Biochemist: The target is a VOC domain-containing protein.

Target sequence: MKTRCFDHIDLRVKNMEVARTFYAKFLPQLGFVHEKLGDDFHTFYSAGGDKPSEFFGFTQDRHHRPNGTRIAFWADTRDEVDRIAKLVRDAGGKTLEGPEVCADYSPGYYAFFFEDPDGNKLEICCRESPIIAKRTNFGEEFGNE

Starting antibody Fv: VH: EVQLVESGGGLIQPGGSLRLSCVVSGFTVSDYRMSWIRQAPGKGLEWVSVIRVFGETLYADSVKGRFTISRDSSQNTLYLQMNSLRAEDTAVYYCARTARSFDAWGQGTLVTVSS VL: DIQMTQSPSPLSASVGDRVTITCQASQDVYYDLNWYQQKPGKAPKLLIHDANKLQAGVPSRFSGSGSGTDFTFTISSLQPEDIATYYCQQTYSMPLTFGGGTKVEIK

Structural biologist: Nothing here is measured: the structures and the effects on binding are all computational predictions.

Biochemist: Numbering each chain sequentially, the first trial pairs VH Arg33→Lys with VH Arg52→Lys. How does it fare?

Structural biologist: The pair is predicted to weaken binding greatly. In the parent sequence, VH Arg33 forms salt bridges with the target's Glu97 and Glu100 and hydrogen-bonds to its Val101 backbone. VH Arg52 pairs with target Glu97 and Asp104 and hydrogen-bonds to Tyr105. With the lysines, no reliable placement emerges. Positive charge alone seems insufficient, perhaps because lysine lacks arginine's broad spread of hydrogen-bond donors, but either substitution could be responsible.

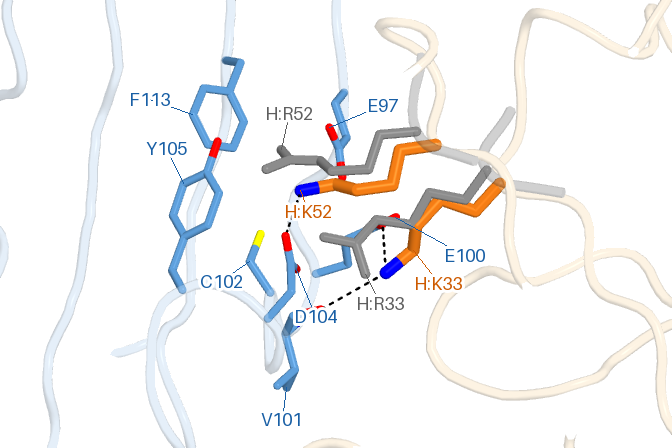
VH Arg33→Lys and VH Arg52→Lys near target Glu97, Glu100 and Asp104, with old side chains gray, new ones orange and target residues blue. Dashes in these pictures mark polar contacts in a single prediction; the description keeps to bonds found in a majority of the models.

Biochemist: What about VH Ala99→Asn, in CDR-H3?

Structural biologist: That is expected to help, and it becomes the parent sequence. Both alanine and asparagine only graze the target's Glu100. The difference lies next door: VH Arg100 gives up a salt bridge with target Asp82, gains a hydrogen bond to the Pro99 backbone and uses its own backbone to bond with Glu100. Asparagine may favor a loop shape that better matches this stretch of the target.

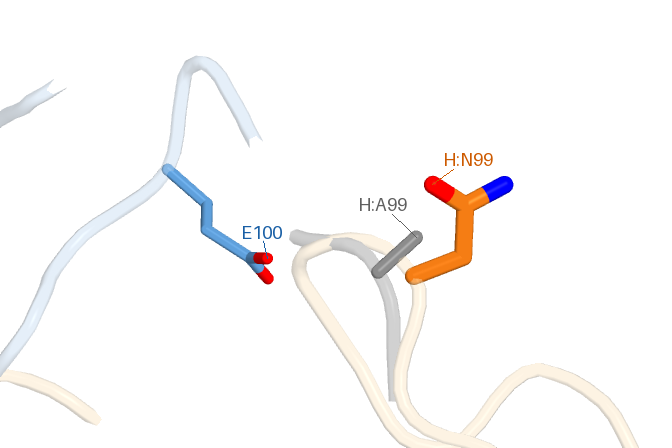
VH Ala99→Asn beside target Glu100.

Biochemist: And VH Asp31→Glu, in CDR-H1?

Structural biologist: It is expected to make no real difference, so the aspartate stays. Either side chain merely brushes the target's Leu96. The substitution keeps the charge, and the extra length finds no new partner.

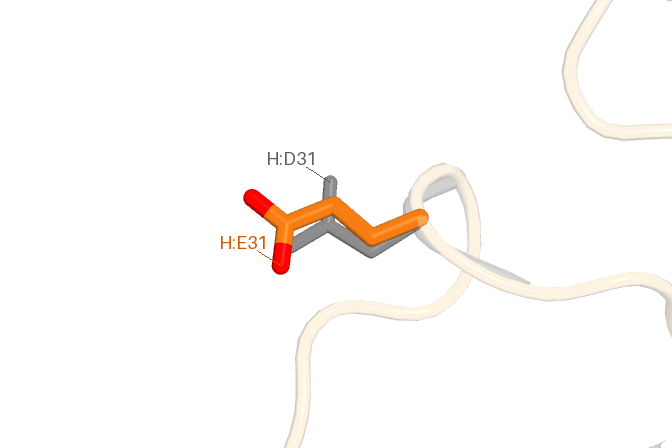
VH Asp31→Glu, with no target residue close enough to be drawn.

Biochemist: What happens with VH Arg33→Asn?

Structural biologist: The variant is expected to be a weaker binder and is set aside. Asparagine hydrogen-bonds to the target's Glu97 and Glu100, but arginine's salt bridges, its bond to the Val101 backbone and its packing against those glutamates and Cys102 are gone. VH Val53 also loses its backbone hydrogen bond to target Glu97. A short, neutral amide seems only a partial replacement in this acidic patch.

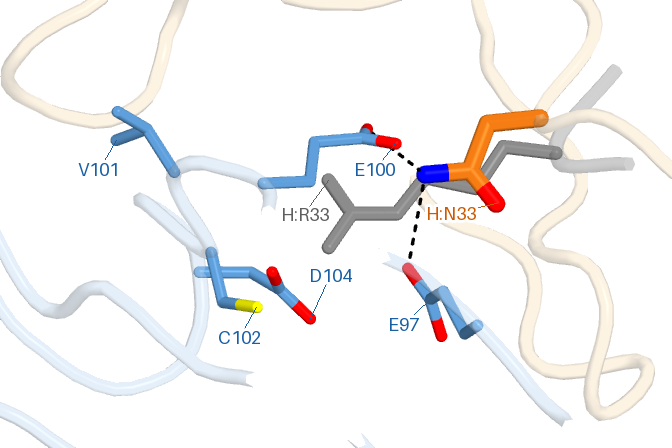
VH Arg33→Asn with target Glu97, Glu100, Val101, Cys102 and Asp104.

Biochemist: Next is VH Asn99→Ile.

Structural biologist: By the model, this variant is far less likely to bind, so asparagine remains. The parent residue hardly meets the target's Glu100, yet isoleucine leaves the complex without a dependable arrangement. Direct contacts don't explain that. Since alanine and asparagine are both accommodated, a bulky, beta-branched side chain may distort CDR-H3.

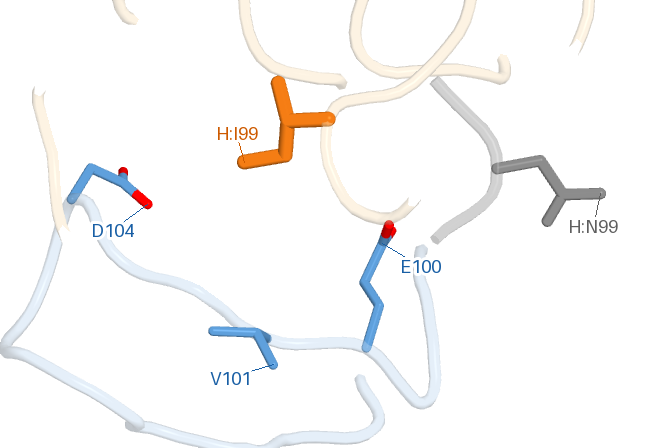
VH Asn99→Ile, laid onto the earlier design's pose, near target Glu100, Val101 and Asp104.

Biochemist: How about VH Arg33→Leu?

Structural biologist: It is expected to hurt badly, and arginine is kept. No convincing binding mode appears. Leucine cannot supply the salt bridges to target Glu97 and Glu100, or even the hydrogen bonds that asparagine manages. A hydrocarbon side chain here would probably shield those carboxylates from water while offering them nothing in return.

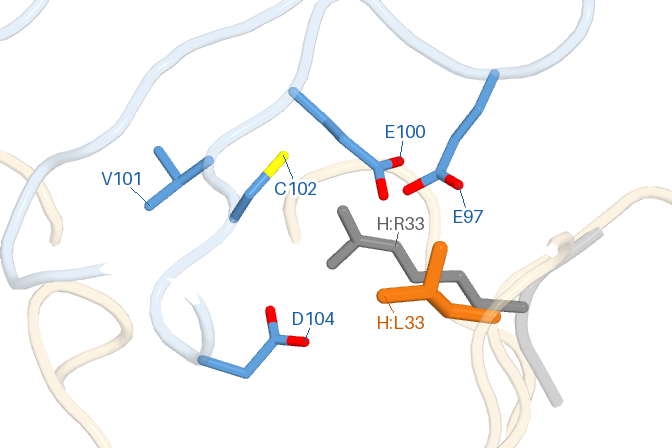
VH Arg33→Leu with target Glu97, Glu100, Val101, Cys102 and Asp104.

Biochemist: In the light chain, what does VL Tyr92→Pro do?

Structural biologist: It is predicted to weaken binding and is dropped. The tyrosine, in CDR-L3, rests against the target's Pro107 and Gly108. Proline keeps the backbone-to-backbone hydrogen bond with Gly108 but loses that packing, and VL Ser93 also leaves target Pro107. VL Tyr30 moves from target Arg78 to Gly108 and Ser129, while VH Arg100 regains its salt bridge with target Asp82. Those gains apparently do not make up for the looser fit around the proline.

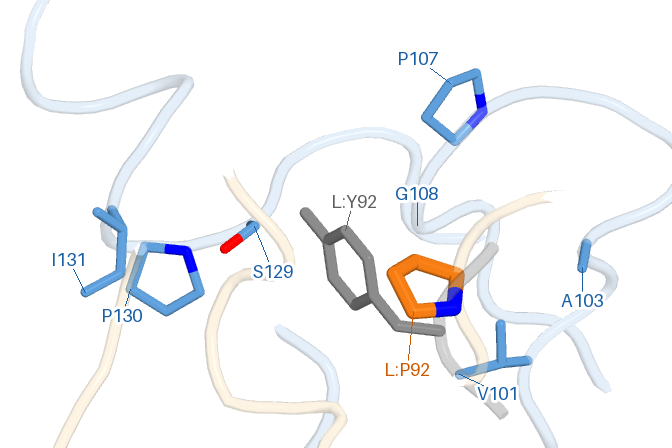
VL Tyr92→Pro near target Pro107, Gly108 and Ser129.

Biochemist: And its neighbor, VL Thr91→Phe?

Structural biologist: This one is inferior by the score, so the parent sequence stands. Threonine only skims the target's Val101 and Ala103, whereas phenylalanine packs against Val101. However, VH Val53 loses its backbone bond to target Glu97, and VH Arg100 loses its bond to the target's Pro99 backbone. The ring may be large enough to nudge the heavy chain out of position.

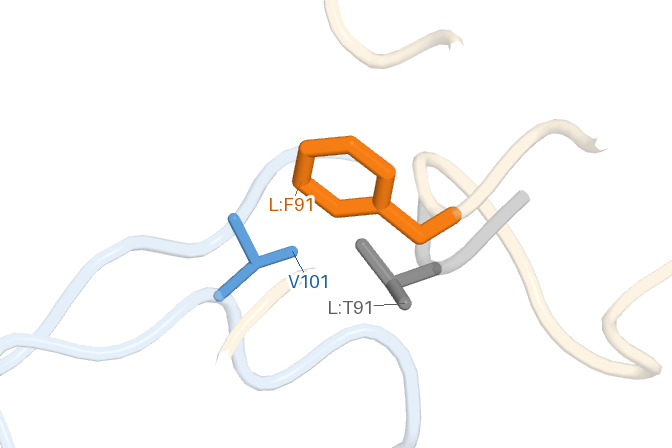
VL Thr91→Phe beside target Val101.

Biochemist: What comes of VH Val53→Ile together with VL Tyr30→Phe?

Structural biologist: The combination is expected to hurt and is not carried forward. VL Phe30 keeps tyrosine's contact with target Arg78 and adds Glu128, Ile132 and Ala133, and VL Tyr31 also settles against Arg78. VH Ile53 still lies against target Glu97 but lacks valine's backbone hydrogen bond to it, and VH Arg33 parts from target Cys102. The heavy-chain losses may outweigh the extra packing, though the two substitutions cannot be judged separately.

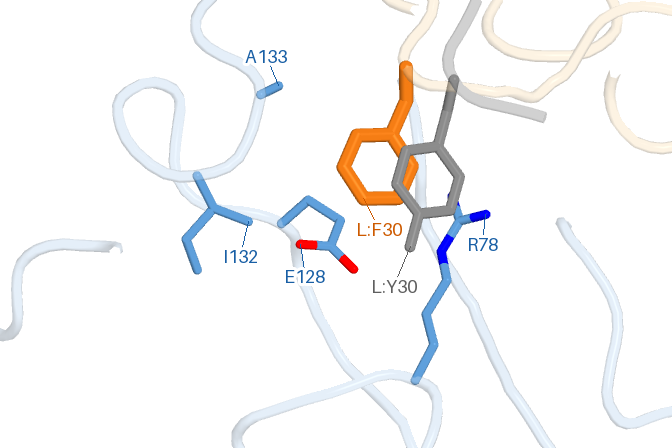
VL Tyr30→Phe with target Arg78, Glu128, Ile132 and Ala133.

Biochemist: And VL Asp28→Glu with VL Tyr92→Leu?

Structural biologist: That design is expected to be a much weaker binder and is discarded. In the parent sequence, VL Asp28 lies against the target's Pro130, and VL Tyr92 against its Pro107 and Gly108. The variant has no trustworthy docking position. Losing the aromatic ring is a plausible cause, given the proline trial, but the glutamate may contribute too.

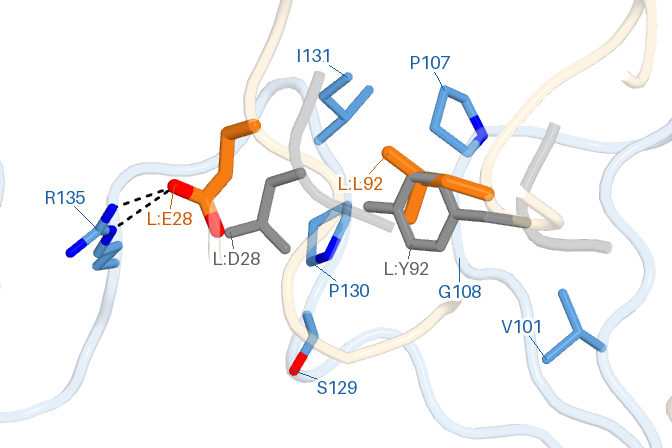
VL Tyr92→Leu and VL Asp28→Glu near target Pro107, Gly108, Pro130 and Arg135.

Biochemist: What about VH Leu58→Thr, in CDR-H2?

Structural biologist: It is predicted to strengthen binding, and the threonine joins the parent sequence. Leucine presses against the target's Asp104, while threonine makes only glancing contact. Nearby, VH Glu56 now packs against target Tyr105 and hydrogen-bonds to it. A smaller, polar residue probably suits the neighboring carboxylate better and may give the loop room to settle.

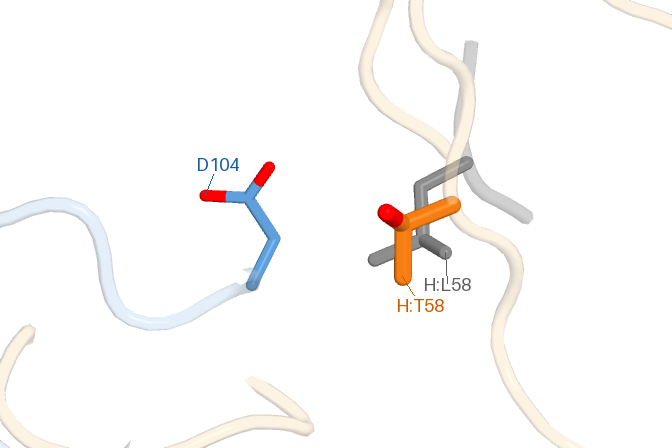
VH Leu58→Thr beside target Asp104.

Biochemist: Now VH Arg52→His combined with VL Thr91→Ile.

Structural biologist: The model makes this design more likely to bind, and both substitutions are carried forward. VH His52 replaces arginine's salt bridges to target Glu97 and Asp104 with hydrogen bonds and still packs against Cys102 and Tyr105. VL Ile91 rests on target Val101, which threonine hardly reaches.

Around them, VH Val53 gains contact with target Thr95, VH Phe54 shifts from target Leu96 to Arg70 and Thr95, and VH Glu56 no longer sits near the like charge of target Asp104. The compact histidine may let CDR-H2 seat more closely while isoleucine adds a nonpolar contact, but neither can be credited alone.

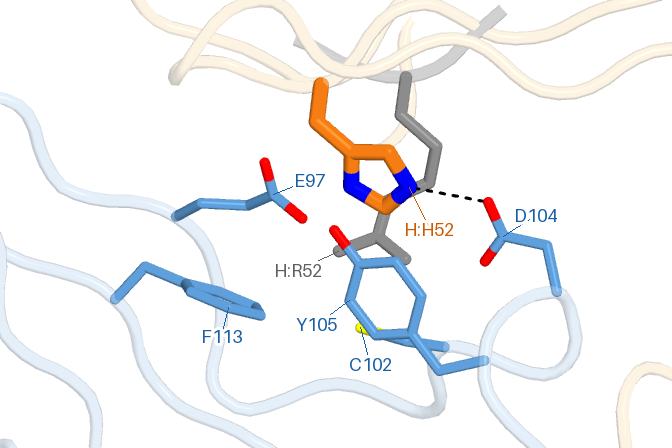
VH Arg52→His with target Glu97, Cys102, Asp104, Tyr105 and Phe113.

Biochemist: How does VL Tyr30→Lys do, in CDR-L1?

Structural biologist: Predicted binding is about the same, so tyrosine stays. In this parent sequence it lies against the target's Ser129, Pro130 and Ile132, whereas lysine just grazes Glu128. The binder also shifts. VL Tyr31 leaves target Ile132, and VL Tyr92 loses a hydrogen bond to target Ser129. Meanwhile, VH Glu56 meets target Thr136 and Phe138, and VH Gly55 forms a backbone hydrogen bond with target Gly139. The gains and losses may simply cancel.

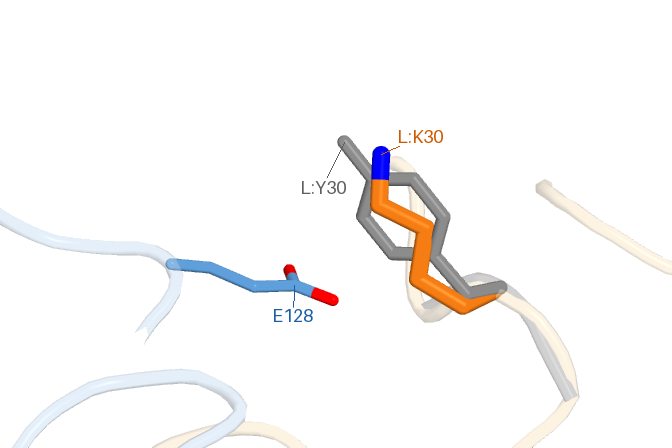
VL Tyr30→Lys near target Glu128, with the old binder laid onto the new pose.

Biochemist: And VL Ile91→Gln?

Structural biologist: That is expected to hurt, and isoleucine is retained. Glutamine trades the packing on target Val101 for faint contact with Val101 and Ala103. VH Phe54 also comes away from target Arg70, and VH Arg100 stops packing on target Tyr110. Taken with the phenylalanine trial, this suggests that the spot suits a nonpolar side chain of moderate size.

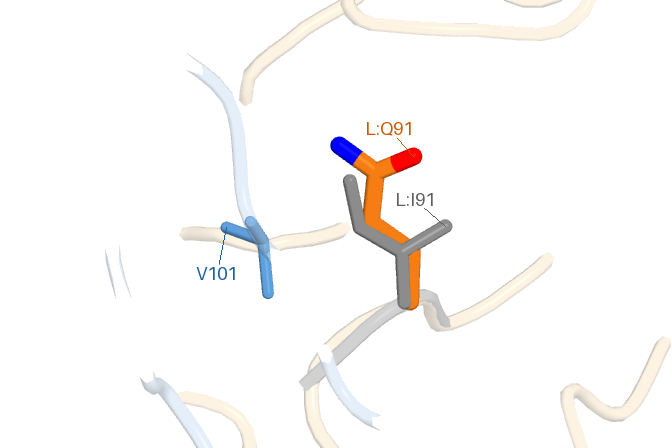
VL Ile91→Gln beside target Val101.

Biochemist: What does VH Thr58→Asp do?

Structural biologist: A large loss of binding is predicted, so threonine stays. In the current parent sequence it packs against the target's Asp104 and hydrogen-bonds to it. With aspartate, the model finds no credible complex. Placing one carboxylate against another likely turns that hydrogen bond into repulsion, a problem neither leucine nor threonine has.

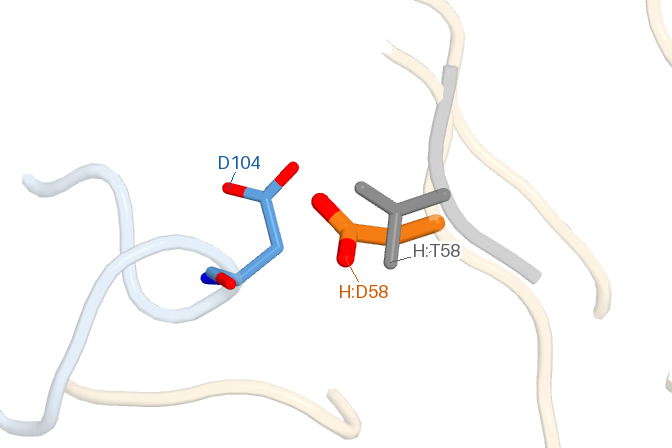
VH Thr58→Asp, laid onto the earlier design's pose, beside target Asp104.

Biochemist: And VH Phe54→Pro?

Structural biologist: It is far inferior by the score and is rejected. The phenylalanine nestles among the target's Arg70, Thr95, Phe113, Phe114, Glu115 and Lys121, while proline scarcely reaches Glu97. Packing is also lost between VH Arg33 and target Glu97, VH His52 and target Tyr105, and VH Val53 and target Thr95. VL Tyr30 gains contact with target Arg78, apparently small compensation. Proline probably both removes an anchor and reshapes CDR-H2.

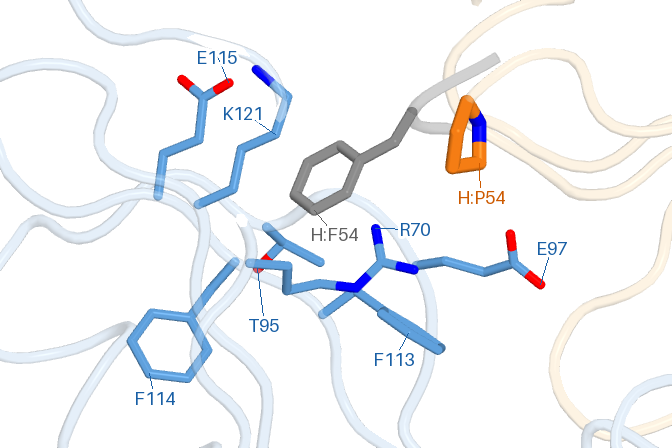
VH Phe54→Pro with target Arg70, Thr95, Glu97, Phe113, Phe114, Glu115 and Lys121.

Biochemist: Which design comes out best overall?

Structural biologist: The one carrying VH Arg52→His, VH Leu58→Thr, VH Ala99→Asn and VL Thr91→Ile. It is expected to be a much stronger binder than the starting Fv, although its modelled interface is only moderately certain.

Final design: VH: EVQLVESGGGLIQPGGSLRLSCVVSGFTVSDYRMSWIRQAPGKGLEWVSVIHVFGETTYADSVKGRFTISRDSSQNTLYLQMNSLRAEDTAVYYCARTNRSFDAWGQGTLVTVSS VL: DIQMTQSPSPLSASVGDRVTITCQASQDVYYDLNWYQQKPGKAPKLLIHDANKLQAGVPSRFSGSGSGTDFTFTISSLQPEDIATYYCQQIYSMPLTFGGGTKVEIK

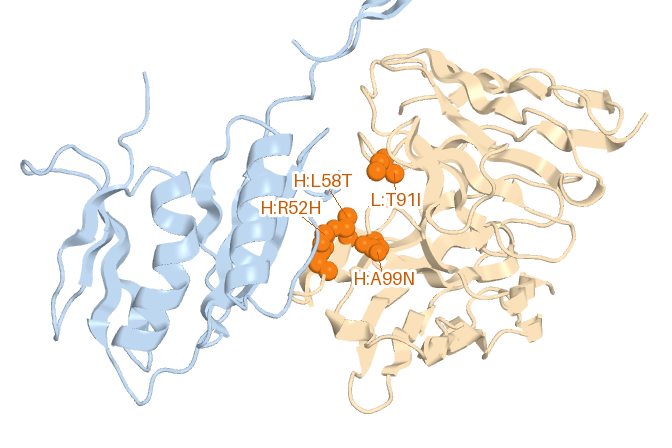
The whole final complex, with the target pale blue, the binder pale orange and side chains that differ from the start shown as orange spheres.

Biochemist: So what does this target want from a binder?

Structural biologist: The predictions favor hydrogen-bond donors facing the target's acidic loop residues Glu97, Glu100 and Asp104. That means arginine at VH 33, threonine at VH 58 and histidine at VH 52, the last assessed only alongside VL Ile91. Asparagine at VH 99 seems to act indirectly, by positioning VH Arg100 along the same loop.

They also favor well-fitted packing around those polar contacts: VH Phe54 against the strand bearing target Phe113, VL Tyr92 against target Pro107 and Gly108, and a medium-sized nonpolar residue at VL 91 against target Val101. VH 31 and VL 30 each tolerate the one substitution tried there alone.

The predictions argue against an acid facing target Asp104, the loss of arginine at VH 33, isoleucine at VH 99, proline in place of VH Phe54 or VL Tyr92, and added bulk that gains local contact at the expense of the heavy chain's hydrogen bonds.